# Shaping a nanobody for phosphonoacetate hydrolase

How does a protein grip a surface made largely of loops and long, flexible, positively charged side chains? This site on phosphonoacetate hydrolase is rich in lysine, and any polar group that a binder buries there must be compensated for the water it loses.

The target sequence: MDTKDSNGNILEDGDNVHVTKDLKIKGMSKTLKRGNVIKNIRLTTNPQEVECRVGKAQIVLKTRFLKKS

The starting nanobody: EVQLVESGGGLVQPGGSLRLSCAASGFTVSTYYIGWFRQAPGQEREFVALISRNTGTTDYSDSARGRFTISRDNAKNTVYLQMNSLKPEDTGVYFCAADRNSAVLNAEYFDYWGQGTQVTVSS

The two are predicted to dock like this:
Amino acid sequence: MDTKDSNGNILEDGDNVHVTKDLKIKGMSKTLKRGNVIKNIRLTTNPQEVECRVGKAQIVLKTRFLKKS
Amino acid sequence: EVQLVESGGGLVQPGGSLRLSCAASGFTVSTYYIGWFRQAPGQEREFVALISRNTGTTDYSDSARGRFTISRDNAKNTVYLQMNSLKPEDTGVYFCAADRNSAVLNAEYFDYWGQGTQVTVSS
């Protein structure tokens, strides 16, 4: 099953994405600002999400808030 | 089918306490992130408290920290919000929300929502 960004573009391991709106991160005061680029994503078994590194944290982000860079 | 039902709201005086309940059906509460959000008239839903899936670690907004406590009763499949030292600015509709994988506290990130329960703190 294909993992797709918010525009329907196919995502793969190692792709770069950017967030499409400001996201408040659990457990941190850091806000991930709209347009921030996240590099080297990893797919999960859920095609509606990807695993990402933001700072030192490994977090899961929903693809509907991401665009392929 | 996933359902969340809030209860326990009401009218209280400043300094009073309320305990809100969020009864879940269609899923096991310990496997989801469960959050409380509140909405005053004309405003967006704002984050109040979160209890993380599995571990049960908690997070609070600055306005809730020290006054509110989120907790989980797995046997009753229910999450609670104990609200102490209530202030008029706490007035609003309180919503329970659930999401499987939310590392994000934005309301729009949560997939499942209850109908809300009104809390009114009279001045």
């Amino acid at each position: 099953m294909d993992t797709k960004d918010s525009n329907g573009n196919i995502l793969e391991d190692g792709d770069n994405v950017h967030v499409t709106k400001d996201l408040k991160i659990k457990g941190m005061s850091k806000t991930l600002k709209r347009g921030n680029v996240i590099k080297n994503i990893r797919l999960t078994t859920n095609p509606q999400e990807v695993e990402c590194r933001v700072g030192k944290a490994q977090i899961v982000l929903k693809t509907r808030f991401l665009k392929k860079s | 089918e996933v359902q969340l039902v809030e209860s326990g709201g009401g009218l209280v005086q400043p300094g009073g306490s309320l305990r809100l309940s969020c009864a879940a059906s269609g899923f096991t509460v310990s496997t989801y992130y469960i959050g409380w959000f509140r909405q005053a008239p004309g405003q967006e839903r704002e984050f109040v408290a979160l209890i993380s899936r599995n571990t049960g670690t908690t997070d609070y907004s600055d306005s809730a920290r020290g006054r509110f406590t989120i907790s989980r009763d797995n046997a009753k499949n229910t999450v609670y919000l104990q609200m102490n030292s209530l202030k008029p600015e706490d007035t609003g509709v309180y919503f329970c929300a659930a999401d499987r994988n939310s590392a994000v506290l934005n309301a729009e990130y949560f997939d499942y929502w209850g109908q809300g329960t009104q809390v009114t703190v009279s001045s």

Every structure and every effect on binding described here comes from a computer model's assessment of the interface, not from measurement. Numbering runs sequentially along each chain, without an antibody scheme. Swaps are always in the binder, whose binding loops are CDR1, CDR2 and CDR3. Each trial is compared with the parent sequence, meaning the best design so far.

## V104->E + N106->E

What does V104->E + N106->E do to complex formation?

Complex formation is predicted to be strongly disfavoured, and the swaps are dropped. In the parent sequence, both CDR3 residues rest against target L23, and binder N106 hydrogen-bonds to the backbone of target D22 and K24. With the glutamates, the model finds no reliable placement for the binder. Negative charge apparently cannot replace that close fit, though neither swap can be blamed alone.

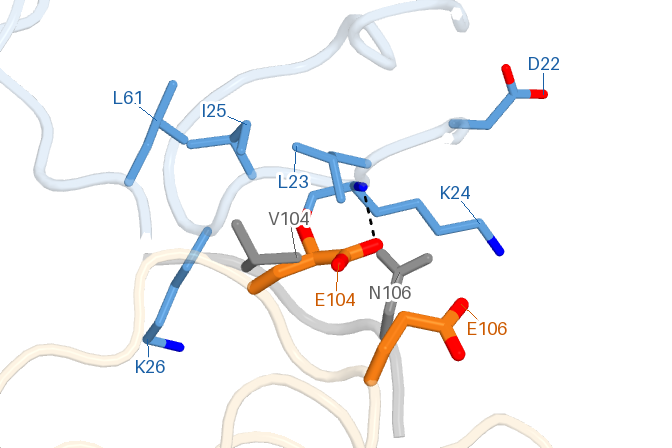
V104->E + N106->E near target D22, L23 and K24, with old side chains gray, new ones orange and target residues blue. The close-ups each come from a single predicted structure, whose polar contacts are dashed; a bond that most other predictions lack is treated as absent in the text.

## Y33->D + S102->A

True or false: Y33->D + S102->A strengthens binding?

True, predicted binding improves, and both swaps enter the parent sequence. Neither old residue has a steady target contact. Now D33 in CDR1 forms a salt bridge with target K26, which A102 in CDR3 just grazes. Binder Y109 gains hydrogen bonds with target V60 and R64 but leaves L23, and binder N101 loses its bond to target E49. The new charge pair is a plausible cause, but the trial does not separate the swaps.

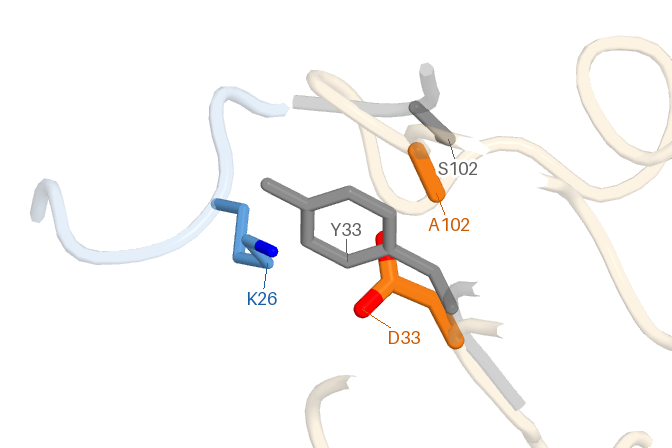
Y33->D + S102->A beside target K26.

## R53->K

In what direction, if any, does R53->K move binding?

Predicted binding stays about where it is, so R53 remains. This CDR2 arginine sits near the like charge of target K26, whereas lysine makes no lasting contact. The swap keeps the positive charge, which may be why little changes.

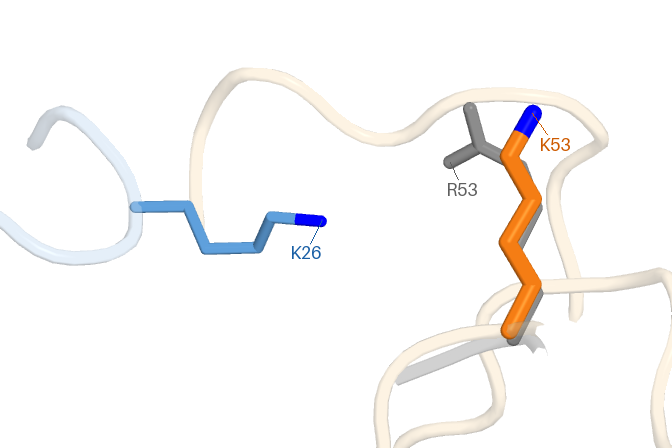
R53->K beside target K26.

## E108->D

True or false: E108->D boosts affinity?

True, predicted affinity goes up, and D108 is carried forward. Either acid at this CDR3 position forms a salt bridge with target K21, lies against F65 and uses its own backbone to hydrogen-bond with R64. Packing against K21 is lost, as is that of binder Y109 against target L61. The contacts do not explain the gain, although a shorter side chain may give up less freedom on binding.

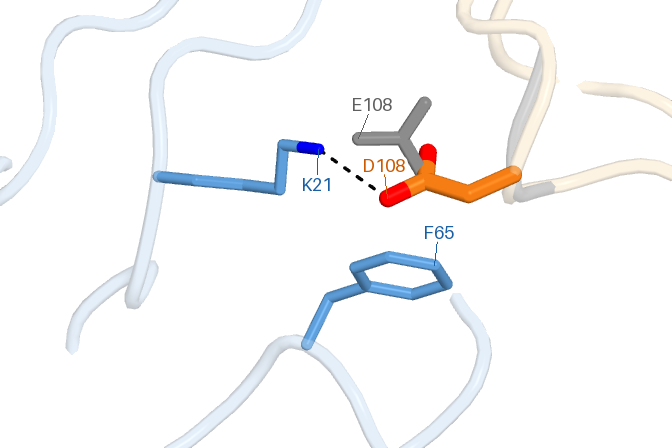
E108->D with target K21 and F65.

## S52->E + Y109->V

Would ordering S52->E + Y109->V give me a better binder?

No, a much worse one is predicted, and the parent sequence stands. S52 in CDR2 only brushes target K26, but Y109 in CDR3 nestles against target K62 and F65 and hydrogen-bonds to the backbone of V60 and K62. The variant has no dependable modelled position. Valine lacks tyrosine's ring and hydroxyl, a likely cost, though the glutamate may contribute.

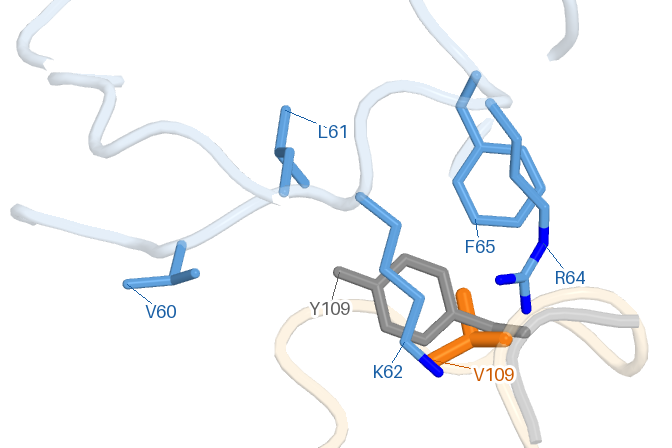
Y109->V with target V60, K62 and F65.

## Y109->W

How does Y109->W affect complex formation?

It is predicted to be strongly disfavoured, so tyrosine stays. Tryptophan keeps the packing against target K62 and F65, adds L61, and preserves the hydrogen bonds made by its own backbone. The side-chain bonds to the backbone of target V60 and K62 disappear. A larger ring seems a poor trade for a well-placed hydroxyl.

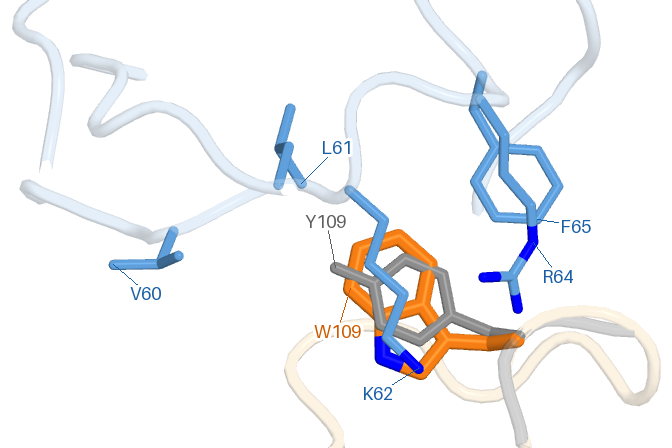
Y109->W with target V60, L61, K62 and F65.

## T57->N + D108->E

True or false: T57->N + D108->E tightens binding?

False; modelled binding gets weaker, and neither swap is kept. Position 57 in CDR2 has no stable target contact with either residue. Binder E108 regains its packing against target K21 and keeps the salt bridge. This reverses the earlier favourable swap, so the longer acid is the likelier cause.

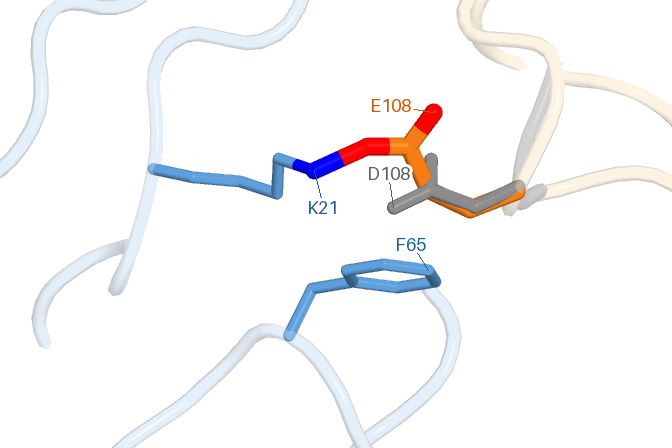
D108->E with target K21 and F65.

## Y109->H

Which way, if at all, does Y109->H shift binding?

Sharply downward in the prediction, so it is set aside. Histidine still lies against target K62 and F65, but the side-chain bonds to the backbone of V60 and K62 are gone, as is the bond to R64. Binder R53 also ceases to sit near target K26. The smaller ring probably cannot place a polar atom where tyrosine holds its hydroxyl.

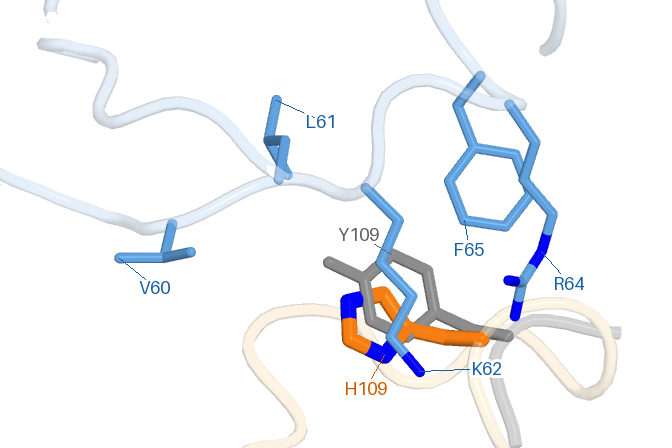
Y109->H with target V60, K62, R64 and F65.

## D108->N

True or false: D108->N raises affinity?

False; computed affinity falls steeply, and aspartate is retained. Asparagine has nearly the same shape and keeps the contacts with target R64 and F65, but it is neutral and loses the salt bridge with K21. So close a comparison suggests that the charge itself matters here.

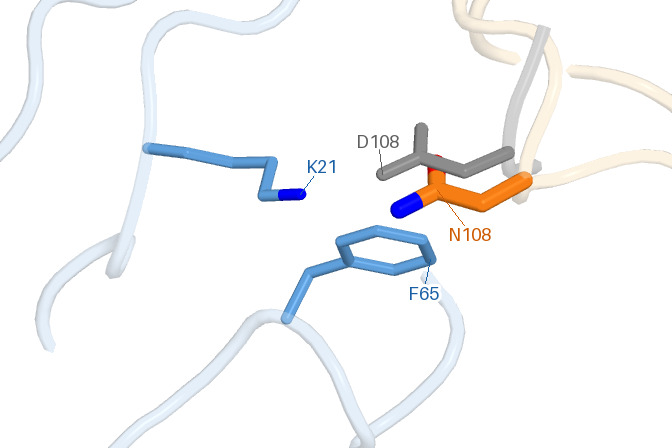
D108->N with target K21 and F65.

## D99->Y

Would D99->Y give me a better binder than I have now?

No, it is expected to be far worse and is discarded. D99 in CDR3 forms a salt bridge with target K62, while tyrosine merely leans on that lysine. Binder Y109 also loses its bond to target R64, and binder R53 no longer approaches target K26. Packing appears unable to substitute for the charge pair.

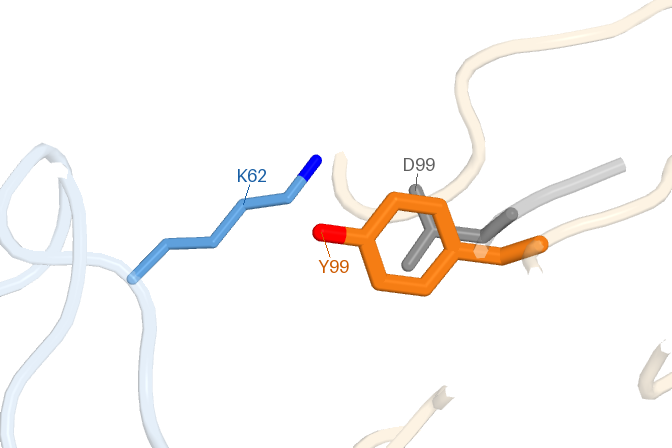
D99->Y beside target K62.

## Y109->L

What happens to complex formation with Y109->L?

It is predicted to become much less favourable, leaving the parent sequence unchanged. Leucine is hydrophobic, but has neither a flat ring to lay against target K62 and F65 nor a hydroxyl for the target backbone. The model settles on no trustworthy arrangement, so this explanation is inferred from tyrosine's contacts.

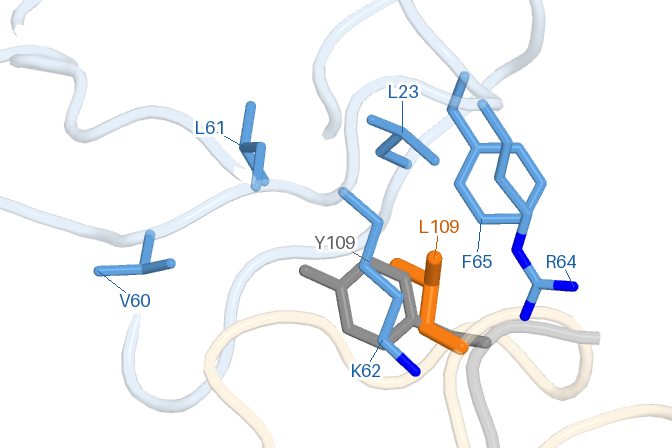
Y109->L with target L23, V60, K62 and F65.

## N101->Y + A102->K

True or false: N101->Y + A102->K makes binding stronger?

False; predicted binding is far weaker, and both swaps are dropped. These CDR3 residues have only glancing contacts, N101 with target V60 and A102 with target K26. The variant cannot be placed with confidence. Added bulk may distort the loop, or the new lysine may repel K26, but the trial cannot tell these apart.

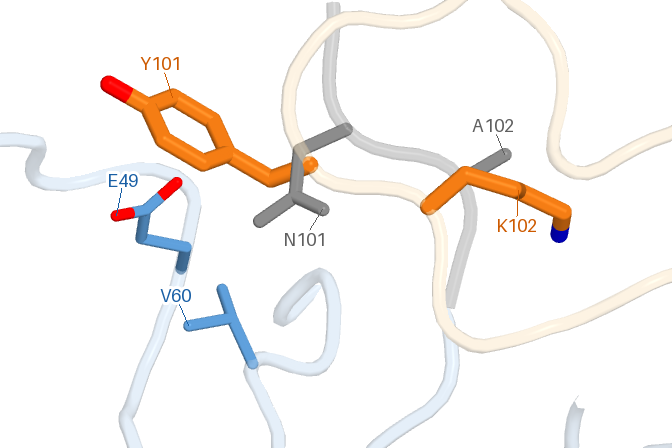
N101->Y + A102->K with target E49 and V60.

## Y109->F

In what direction, if any, does Y109->F take binding?

Far downward, the model predicts, so tyrosine is kept. Phenylalanine is tyrosine without the hydroxyl. It still presses against target K62 and F65 and adds L61, but loses the side-chain bonds to the backbone of V60 and K62, along with its own backbone's bond to R64. This points directly to the hydroxyl as an anchor.

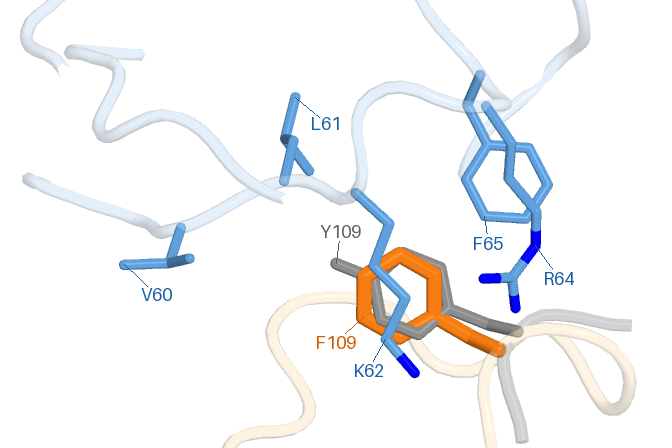
Y109->F with target V60, L61, K62 and F65.

## Y109->K + D111->Y

True or false: Y109->K + D111->Y increases affinity?

False; predicted affinity drops greatly, and the pair is rejected. Binder D111 in CDR3 forms salt bridges with target K62 and R64, the same patch that binder Y109 holds. No credible complex emerges after the swaps. Removing an acid and putting lysine in place of the anchoring tyrosine could both hurt beside these positive residues.

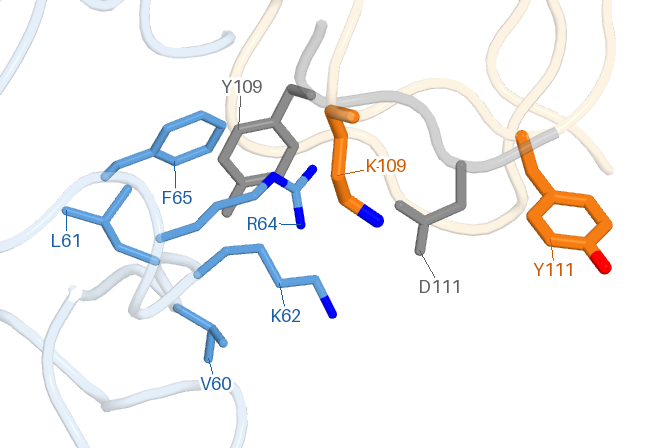
Y109->K + D111->Y with target K62, R64 and F65.

## V104->A

Would ordering V104->A get me a better binder?

Yes, a better one is predicted, and A104 joins the parent sequence. Alanine touches target L23 just as valine does, and binder D108 gains packing against target K21. The smaller side chain may let CDR3 settle more comfortably against this target loop.

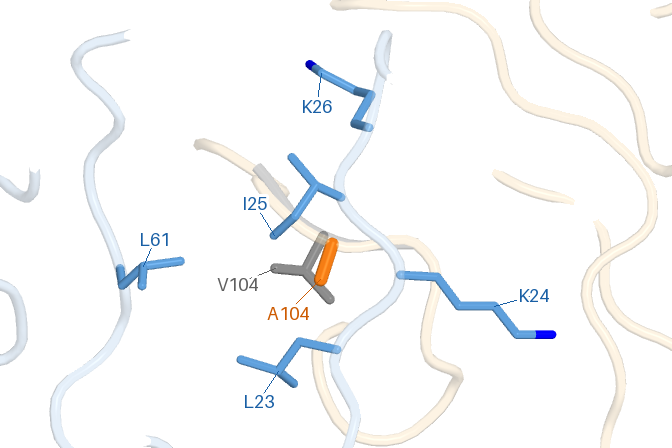
V104->A with target L23, K24 and I25.

## Y109->A

What is the effect of Y109->A on complex formation?

The complex is predicted to be heavily disfavoured, and the swap is not adopted. In the current parent sequence, binder Y109 bonds through its hydroxyl to the backbone of target K62, though no longer to V60. Alanine keeps its own backbone bond to K62 and contact with F65, but loses the hydroxyl bond, the K62 packing and the R64 bond. A methyl group seems too little to hold this patch.

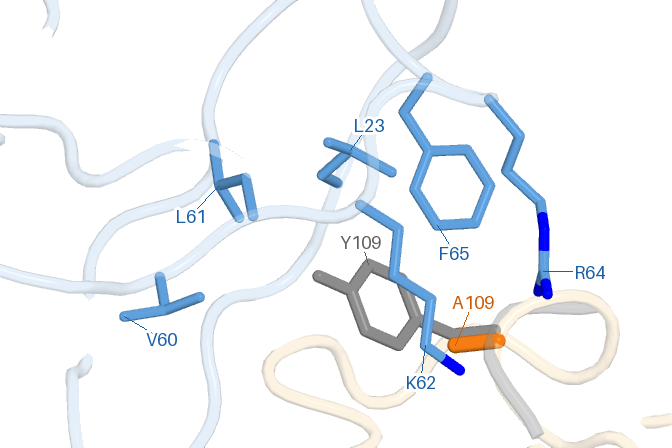
Y109->A with target K62, R64 and F65.

## Y109->F

True or false: Y109->F strengthens binding in the current parent sequence?

False; computed binding is again much weaker, and Y109 stays. The ring contacts target L61, K62 and F65, but the hydroxyl bond to K62 and the backbone bond to R64 vanish. Binder A102 gains a backbone hydrogen bond to target K26, while binder D108 loses its packing against target K21. The hydroxyl appears important in both backgrounds.

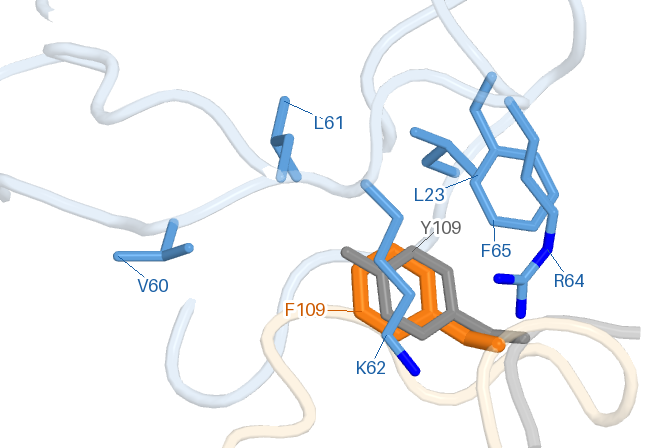
Y109->F with target L23, L61, K62 and F65.

## A104->Q + N106->A

Which way, if any, does A104->Q + N106->A move binding?

Steeply downward by prediction, so neither swap is carried forward. Both parent residues touch target L23, and binder N106 hydrogen-bonds to the backbone of target D22 and K24. The variant's placement is too uncertain to read contacts from. Alanine cannot make those side-chain bonds, and glutamine may crowd L23, so either could be responsible.

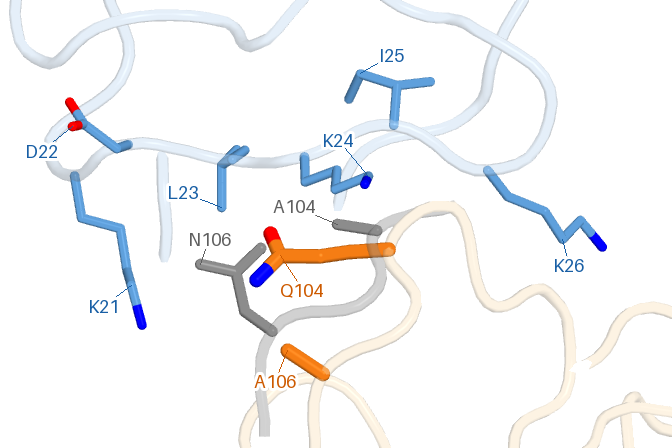
A104->Q + N106->A with target D22, L23 and K24.

## The resulting design

The best design overall carries Y33->D + S102->A + V104->A + E108->D. It is predicted to bind far better than the starting nanobody, and its interface is modelled with confidence.

Its sequence: EVQLVESGGGLVQPGGSLRLSCAASGFTVSTYDIGWFRQAPGQEREFVALISRNTGTTDYSDSARGRFTISRDNAKNTVYLQMNSLKPEDTGVYFCAADRNAAALNADYFDYWGQGTQVTVSS

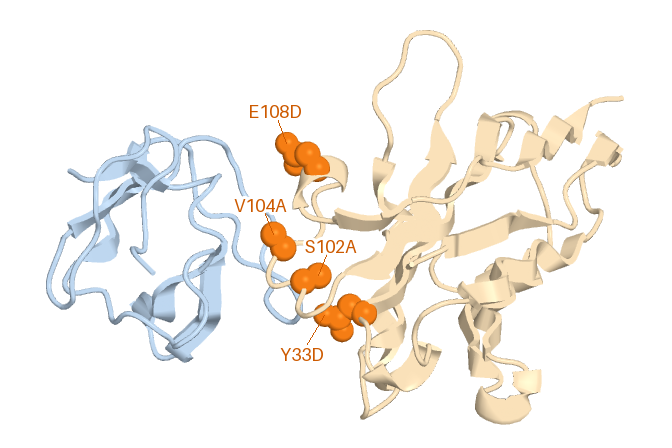
The whole final complex, with the target pale blue, the binder pale orange and side chains that differ from the start as orange spheres.

## What does this target want from a binder?

The predictions favour acids placed to meet particular positive side chains: binder D33 with target K26, D99 with target K62, D108 with target K21, and D111 with target K62 and R64. Single swaps support this at positions 99 and 108, with aspartate preferred to glutamate at 108. The evidence at 33 and 111 comes from paired swaps.

They also favour a CDR3 that grips the target's backbone. Binder A103 and L105 pair backbone to backbone with target K26 and K24, while binder N106 reaches the backbone of target D22 and K24. Binder position 109 calls for tyrosine, with its ring against target K62 and F65 and its hydroxyl on the K62 backbone. At binder position 104, small alanine is preferred to valine.

The predictions argue against replacing Y109, even with another aromatic residue, and against neutralising D99 or D108. Less certainly, because the swaps come in pairs, they discourage losing N106 or putting larger polar or charged side chains at binder positions 101, 102 and 104.